# An antibody Fv against a Christensenella major tail protein

The target was a major tail protein from Christensenella, possibly a single domain of it. The site comprised a short helix near the C-terminus, with neighbouring strands and loops.

Target sequence: MSAFGLMDMRFGKFKTDETEAAMPTYETPVSLGPSATANMTVTTATAEDYGDNVLQVKISEFVSAAIPAELNDCPKEALALVVGATYNAEKKEISYAGEDSAPFGGLSYIRTIKRKGSSATIYEAHFYTKVQGALGNENAQTKGSSITFQHATINFTAYPPLMPGGAWHDVAEFDTLAGAQAYINEKFTPTPGG

Starting Fv: VH: QVQLVQSGAEVRKPGASVKVSCKASGDSFQYFPVSWVRQAPGQGLEWMGGILPVLREDNYAQAFQGRVTITANESTSTAYMELSSLRSEDTAIYYCARGGPKSIALAYWGAGTLVTVSS VL: DIQMTQSPSTLSASIGDRVTITCRASEGIDDYLAWYQQKPGKAPKLLIYKASTLQSGAPSRFSGSGSGTDFTLTISSLQPDDFATYYCQQLYSDVYTFGGGTKLEIK

All structures and binding effects were predicted by computation, and none was measured experimentally. Numbering is sequential along each chain; heavy-chain and light-chain residues belong to the antibody. Each round was compared with the parent, the best design so far, and its mutations were kept only if it outranked that parent.

## The light-chain loops and heavy-chain periphery

Round 1 put phenylalanine in place of light-chain Tyr92 and glutamine in place of light-chain Ser93, both in CDR-L3. Predicted binding was weaker. Tyr92 had packed against target Ser118 and shared a backbone hydrogen bond with Ala120, while Ser93 only grazed that loop. The variant could not be placed reliably, so its contacts offered no explanation.

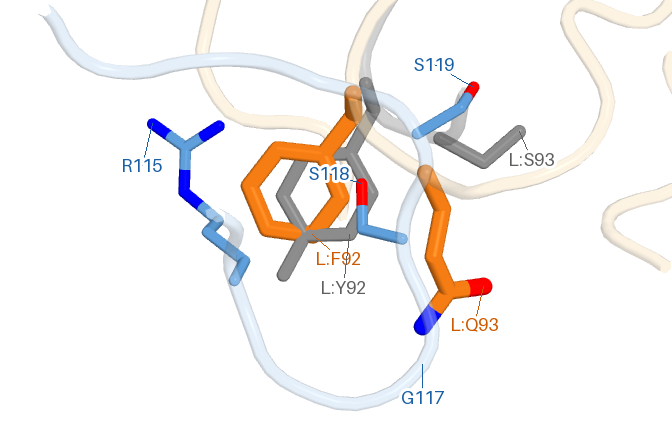
Light-chain Tyr92 to phenylalanine and Ser93 to glutamine near target Arg115 and Gly117 to Ser119, with old side chains gray, new ones orange and target residues blue. The close-ups each come from a single predicted structure, whose polar contacts are dashed; some don't hold up in repeat predictions, and the text doesn't count them.

Round 2 tried phenylalanine in place of light-chain Tyr32 (CDR-L1) and tryptophan in place of light-chain Tyr92, and predicted binding was reduced. The pose was uncertain, but phenylalanine lacks the hydroxyl with which Tyr32 presumably hydrogen-bonded to target Asp175.

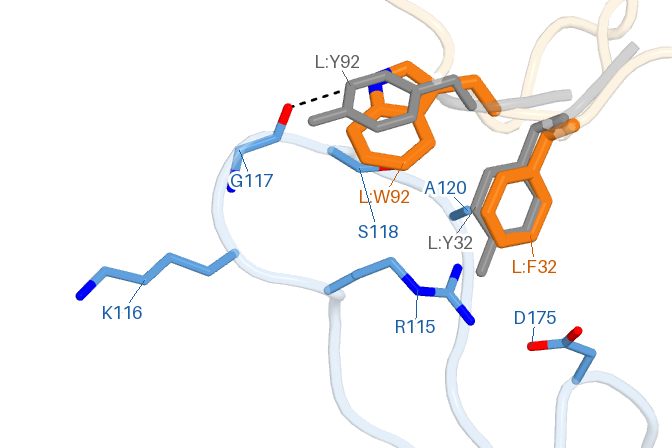
Light-chain Tyr92 to tryptophan and Tyr32 to phenylalanine, with target Ser118, Ala120 and Asp175.

In round 3, tyrosine in place of heavy-chain Phe32 (CDR-H1) and glutamate in place of light-chain Tyr32 were predicted to be strongly deleterious. Phe32 had only brushed target Ala178. No dependable pose emerged, though glutamate beside target Asp175 would plausibly replace a hydrogen bond with charge repulsion.

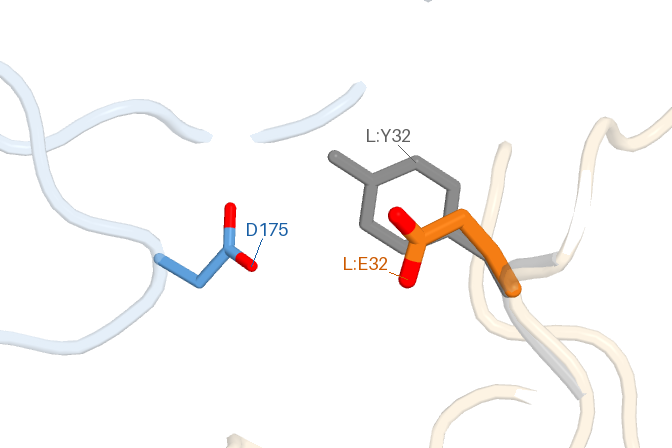
Light-chain Tyr32 to glutamate beside target Asp175, laid onto the parent's pose.

Round 4 put isoleucine in place of heavy-chain Val54 (CDR-H2), light-chain Lys50 (CDR-L2) and light-chain Tyr92. Predicted binding was much weaker. Val54 had rested on target Met7, Pro34 and Ser35, and Lys50 had formed a salt bridge with Asp175. Isoleucine cannot supply that charge, a possible cause, although the new arrangement was unresolved.

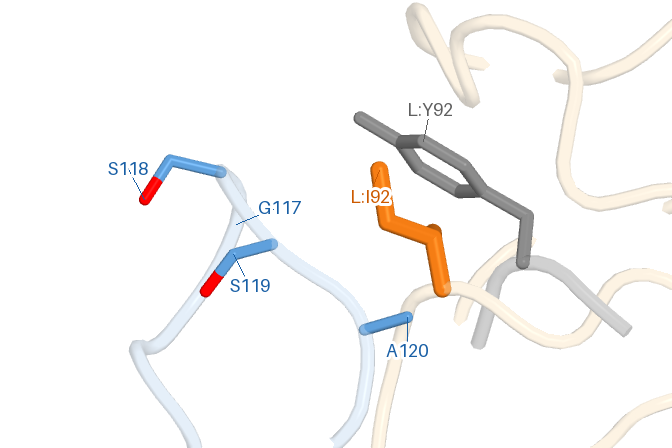
Light-chain Tyr92 to isoleucine beside target Gly117 to Ala120.

Round 5 paired isoleucine in place of light-chain Tyr92 with threonine in place of light-chain Asp94, which was expected to reduce affinity greatly. Asp94 had lain loosely against target Lys114 and Ser119. The model was unreliable, but isoleucine may have covered the loop less well than a broad ring.

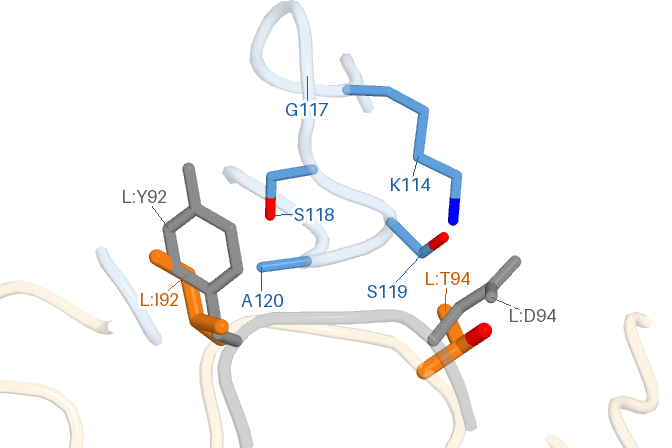
Light-chain Tyr92 to isoleucine and Asp94 to threonine, with target Lys114 and Gly117 to Ala120.

Round 6 changed the heavy chain: leucine in place of Phe32, tryptophan in place of Leu55 (CDR-H2) and tyrosine in place of Lys102 (CDR-H3). Predicted binding was sharply reduced. Leu55 had packed on target Met7, while Lys102 had scarcely reached Thr176. Tryptophan may have been too bulky, though no trustworthy pose confirmed this.

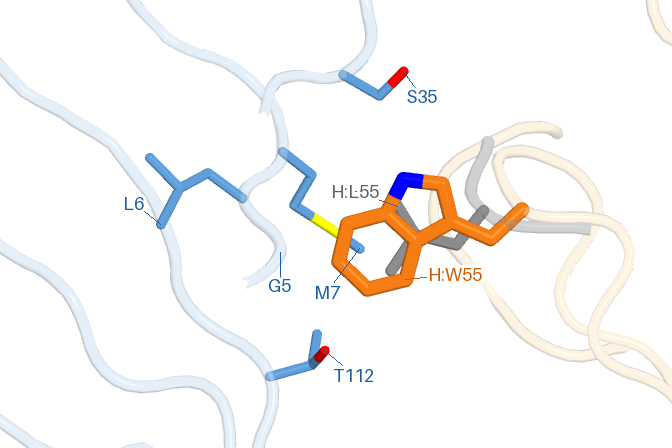
Heavy-chain Leu55 to tryptophan near target Met7, Ser35 and Thr112.

In round 7, valine in place of heavy-chain Leu52 (CDR-H2), lysine in place of heavy-chain Ser103 (CDR-H3) and leucine in place of light-chain Tyr92 made predicted binding far weaker. Leu52 had made glancing contact with target Met7, Thr112 and Tyr123, and Ser103 with Thr176. The variant's placement was doubtful, leaving removal of the Tyr92 ring as only one suspect.

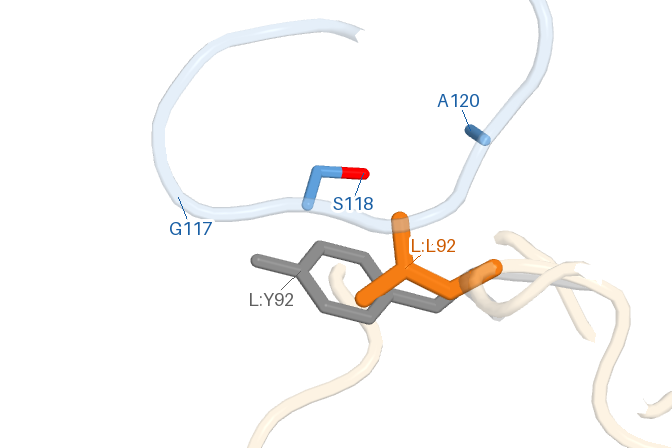
Light-chain Tyr92 to leucine beside target Gly117, Ser118 and Ala120.

## CDR-H3 and the target helix

Round 8 put leucine in place of heavy-chain Pro101 and tyrosine in place of heavy-chain Lys102. Predicted binding was stronger, and this became the parent. Leu101 kept proline's backbone hydrogen bond to target Thr176, packed on Ala178, Gly179 and Ala182, and added a backbone hydrogen bond with Gly179. Tyr102 lay against target Phe174 and Gly179. Small alanines and glycine leave a helix surface open, which probably suited these larger, uncharged side chains. Tyr102 had also appeared in round 6, so it was not sufficient in every combination.

Elsewhere, heavy-chain Tyr31 left target Met7 and Asp8 and reached Gln181, heavy-chain Val54 lost Met7, and light-chain Asp30 and Tyr92 engaged Arg115.

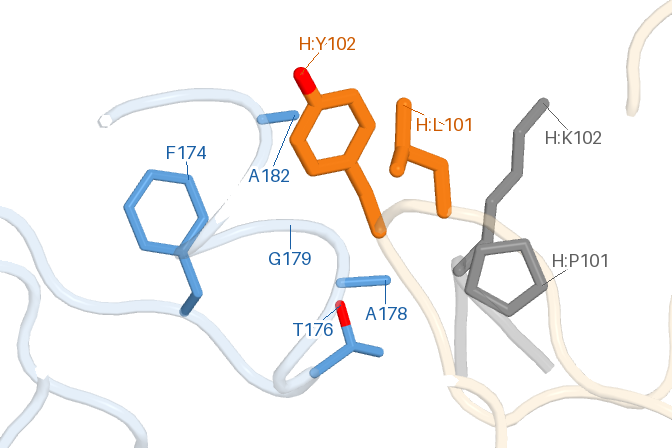
Heavy-chain Pro101 to leucine and Lys102 to tyrosine, with target Phe174, Thr176, Ala178, Gly179 and Ala182.

Round 9 tested phenylalanine in place of heavy-chain Leu52, arginine in place of heavy-chain Tyr102 and glycine in place of light-chain Asp94. The set was predicted to be highly deleterious. In this parent, Leu52 skimmed target Leu177 and Asp94 hydrogen-bonded to Ser119. The pose was indeterminate, but arginine, like the original lysine, may have suited target Phe174 less than a ring did.

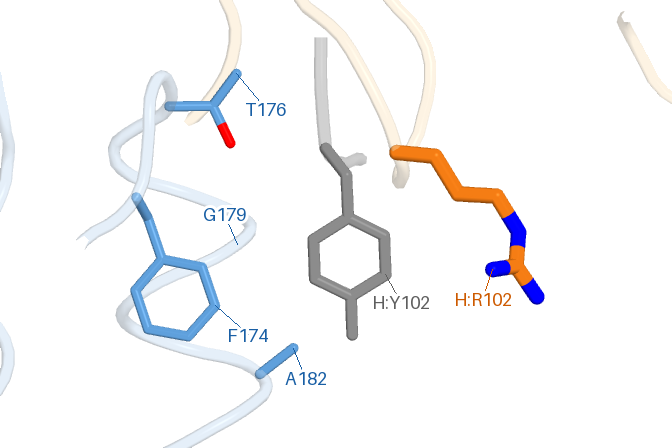
Heavy-chain Tyr102 to arginine near target Phe174 and Gly179, laid onto the parent's pose.

With aspartate in place of both heavy-chain Gly100 and Leu101 in round 10, predicted binding was greatly reduced. Gly100 had sat lightly against target Thr176. No credible complex resulted; carboxylates would probably be costly to bury against the nonpolar helix face that Leu101 had covered.

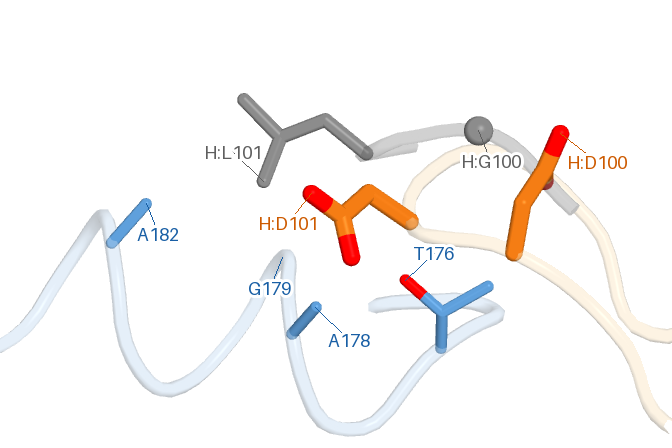
Heavy-chain Gly100 and Leu101 to aspartate, with target Thr176, Ala178, Gly179 and Ala182.

Round 11 introduced isoleucine in place of heavy-chain Leu55 and alanine in place of heavy-chain Leu101, and was expected to reduce affinity substantially. The geometry was uncertain, but alanine was probably too short to cover the helix, and isoleucine's branching may have disturbed packing on target Met7.

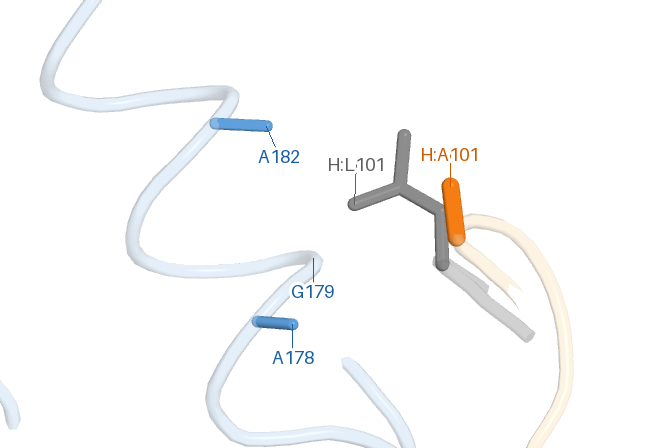
Heavy-chain Leu101 to alanine near target Ala178, Gly179 and Ala182, laid onto the parent's pose.

## The surfaces flanking the helix

Round 12 put tyrosine in place of heavy-chain Val54 and lysine in place of light-chain Asp94. Predicted binding was improved, and both were carried forward. Valine had by then only grazed target Leu177; tyrosine packed on Leu177 and Asp8 and hydrogen-bonded to Asp8. Lys94 gave up the bonds to target Ser119 and merely brushed Thr121, suggesting that tyrosine's reach and hydroxyl mattered more.

Heavy-chain Tyr31 also gained a hydrogen bond to target Arg10 and packing on Ala178, and heavy-chain Leu52 settled on Leu177. The light chain lost its Arg115 contacts and a backbone hydrogen bond from Tyr92 to Ser118.

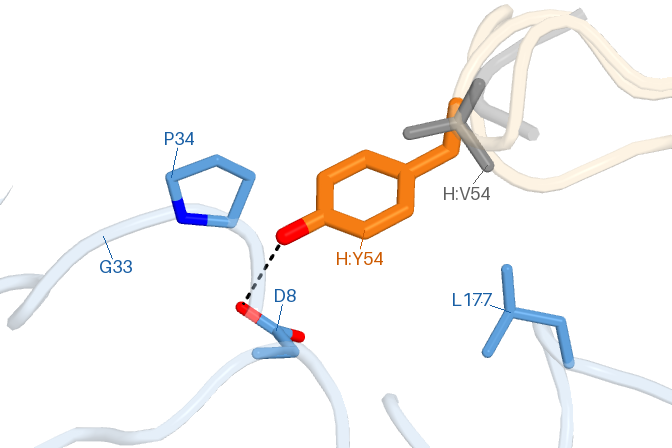
Heavy-chain Val54 to tyrosine, with target Asp8, Gly33, Pro34 and Leu177.

Round 13 combined isoleucine in place of heavy-chain Pro33 (CDR-H1), proline in place of heavy-chain Ile104 (CDR-H3) and tyrosine in place of light-chain Leu91 (CDR-L3). These were expected to enhance affinity and formed the new parent. Pro104 packed on target Thr176, which isoleucine had only skimmed, and may have stiffened the loop. Positions 33 and 91 had no consistent target contact before or after, so any contribution was presumably indirect. Light-chain Tyr92 lost a hydrogen bond to Ser118.

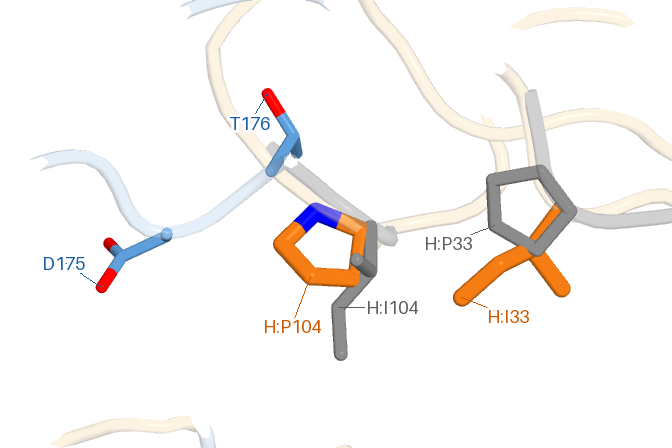
Heavy-chain Ile104 to proline and Pro33 to isoleucine, with target Asp175 and Thr176.

In round 14, histidine in place of heavy-chain Pro104 and leucine in place of light-chain Lys94 were predicted to be deleterious. Histidine kept the packing on target Thr176 and added a hydrogen bond to the Asp175 backbone, while Leu94 lost the faint Thr121 contact. The contacts explained little, though proline's rigidity may have outweighed an extra bond.

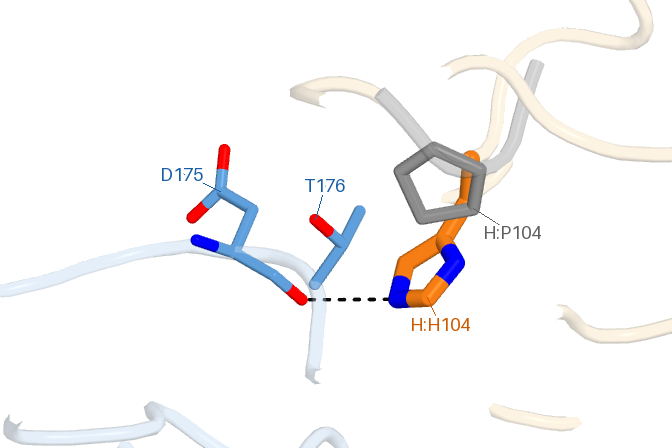
Heavy-chain Pro104 to histidine beside target Asp175 and Thr176.

Round 15 placed isoleucine at heavy-chain Gly100 and alanine at heavy-chain Leu101. Predicted binding was weaker. Ile100, like glycine, hardly met target Thr176. Ala101 retained the backbone hydrogen bonds but lost the packing on Ala178 and Gly179, suggesting that leucine's side chain mattered. Light-chain Tyr92 regained its bond to Ser118.

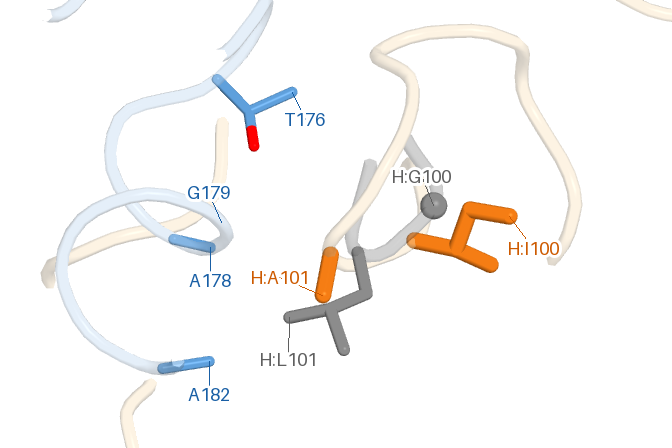
Heavy-chain Leu101 to alanine and Gly100 to isoleucine, with target Thr176, Ala178, Gly179 and Ala182.

Round 16 tried glycine in place of heavy-chain Leu52, arginine in place of heavy-chain Pro104 and lysine in place of light-chain Tyr92. Predicted binding was reduced. Gly52 lost target Leu177, and Arg104 only grazed Asp175 and Thr176. Tyr92 had packed along Ser118 to Ala120 and hydrogen-bonded to the Gly117 and Ser119 backbone, whereas lysine made only slight contact. Any of these losses could have contributed.

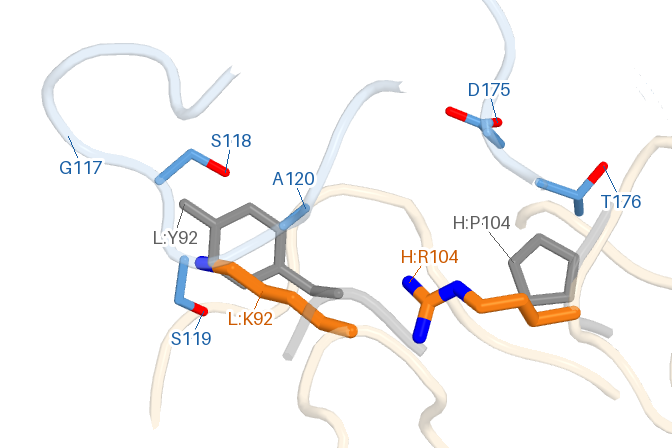
Light-chain Tyr92 to lysine and heavy-chain Pro104 to arginine, with target Gly117 to Ala120, Asp175 and Thr176.

## The whole interface

The best design came from round 13, with a confidently modelled interface and much stronger predicted binding than the start. It carried heavy-chain Ile33, Tyr54, Leu101, Tyr102 and Pro104, and light-chain Tyr91 and Lys94.

Final Fv: VH: QVQLVQSGAEVRKPGASVKVSCKASGDSFQYFIVSWVRQAPGQGLEWMGGILPYLREDNYAQAFQGRVTITANESTSTAYMELSSLRSEDTAIYYCARGGLYSPALAYWGAGTLVTVSS VL: DIQMTQSPSTLSASIGDRVTITCRASEGIDDYLAWYQQKPGKAPKLLIYKASTLQSGAPSRFSGSGSGTDFTLTISSLQPDDFATYYCQQYYSKVYTFGGGTKLEIK

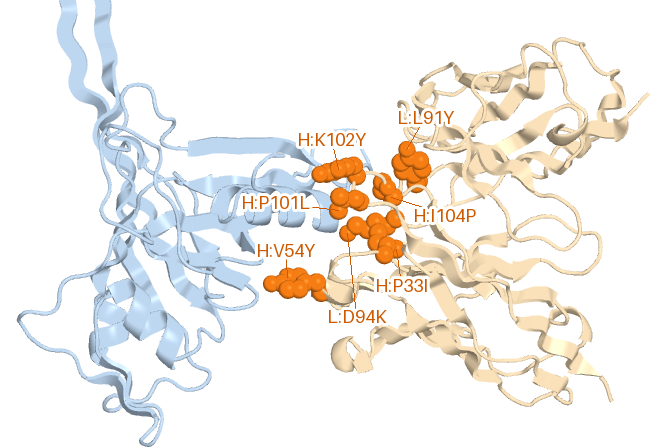
The final complex, with the target pale blue, the binder pale orange and mutated side chains as orange spheres.

Because mutations always came in groups, individual preferences remained inferences. The predictions favored covering target Phe174 to Gly179 with heavy-chain leucine at 101, an aromatic ring at 102 and compact proline at 104. They favored heavy-chain tyrosines at 31 and 54, which combined packing on the helix with hydrogen bonds to target Arg10 and Asp8, and leucines at 52 and 55 against Leu177 and Met7. Target Asp175 was best served by light-chain Tyr32 and the positive charge of Lys50, and the Gly117 to Ala120 loop by light-chain Tyr92.

The predictions disfavored acidic residues facing target Asp175 or the helix, shortening heavy-chain Leu101, long basic side chains at heavy-chain 102 or 104, and every combination that replaced light-chain Tyr92.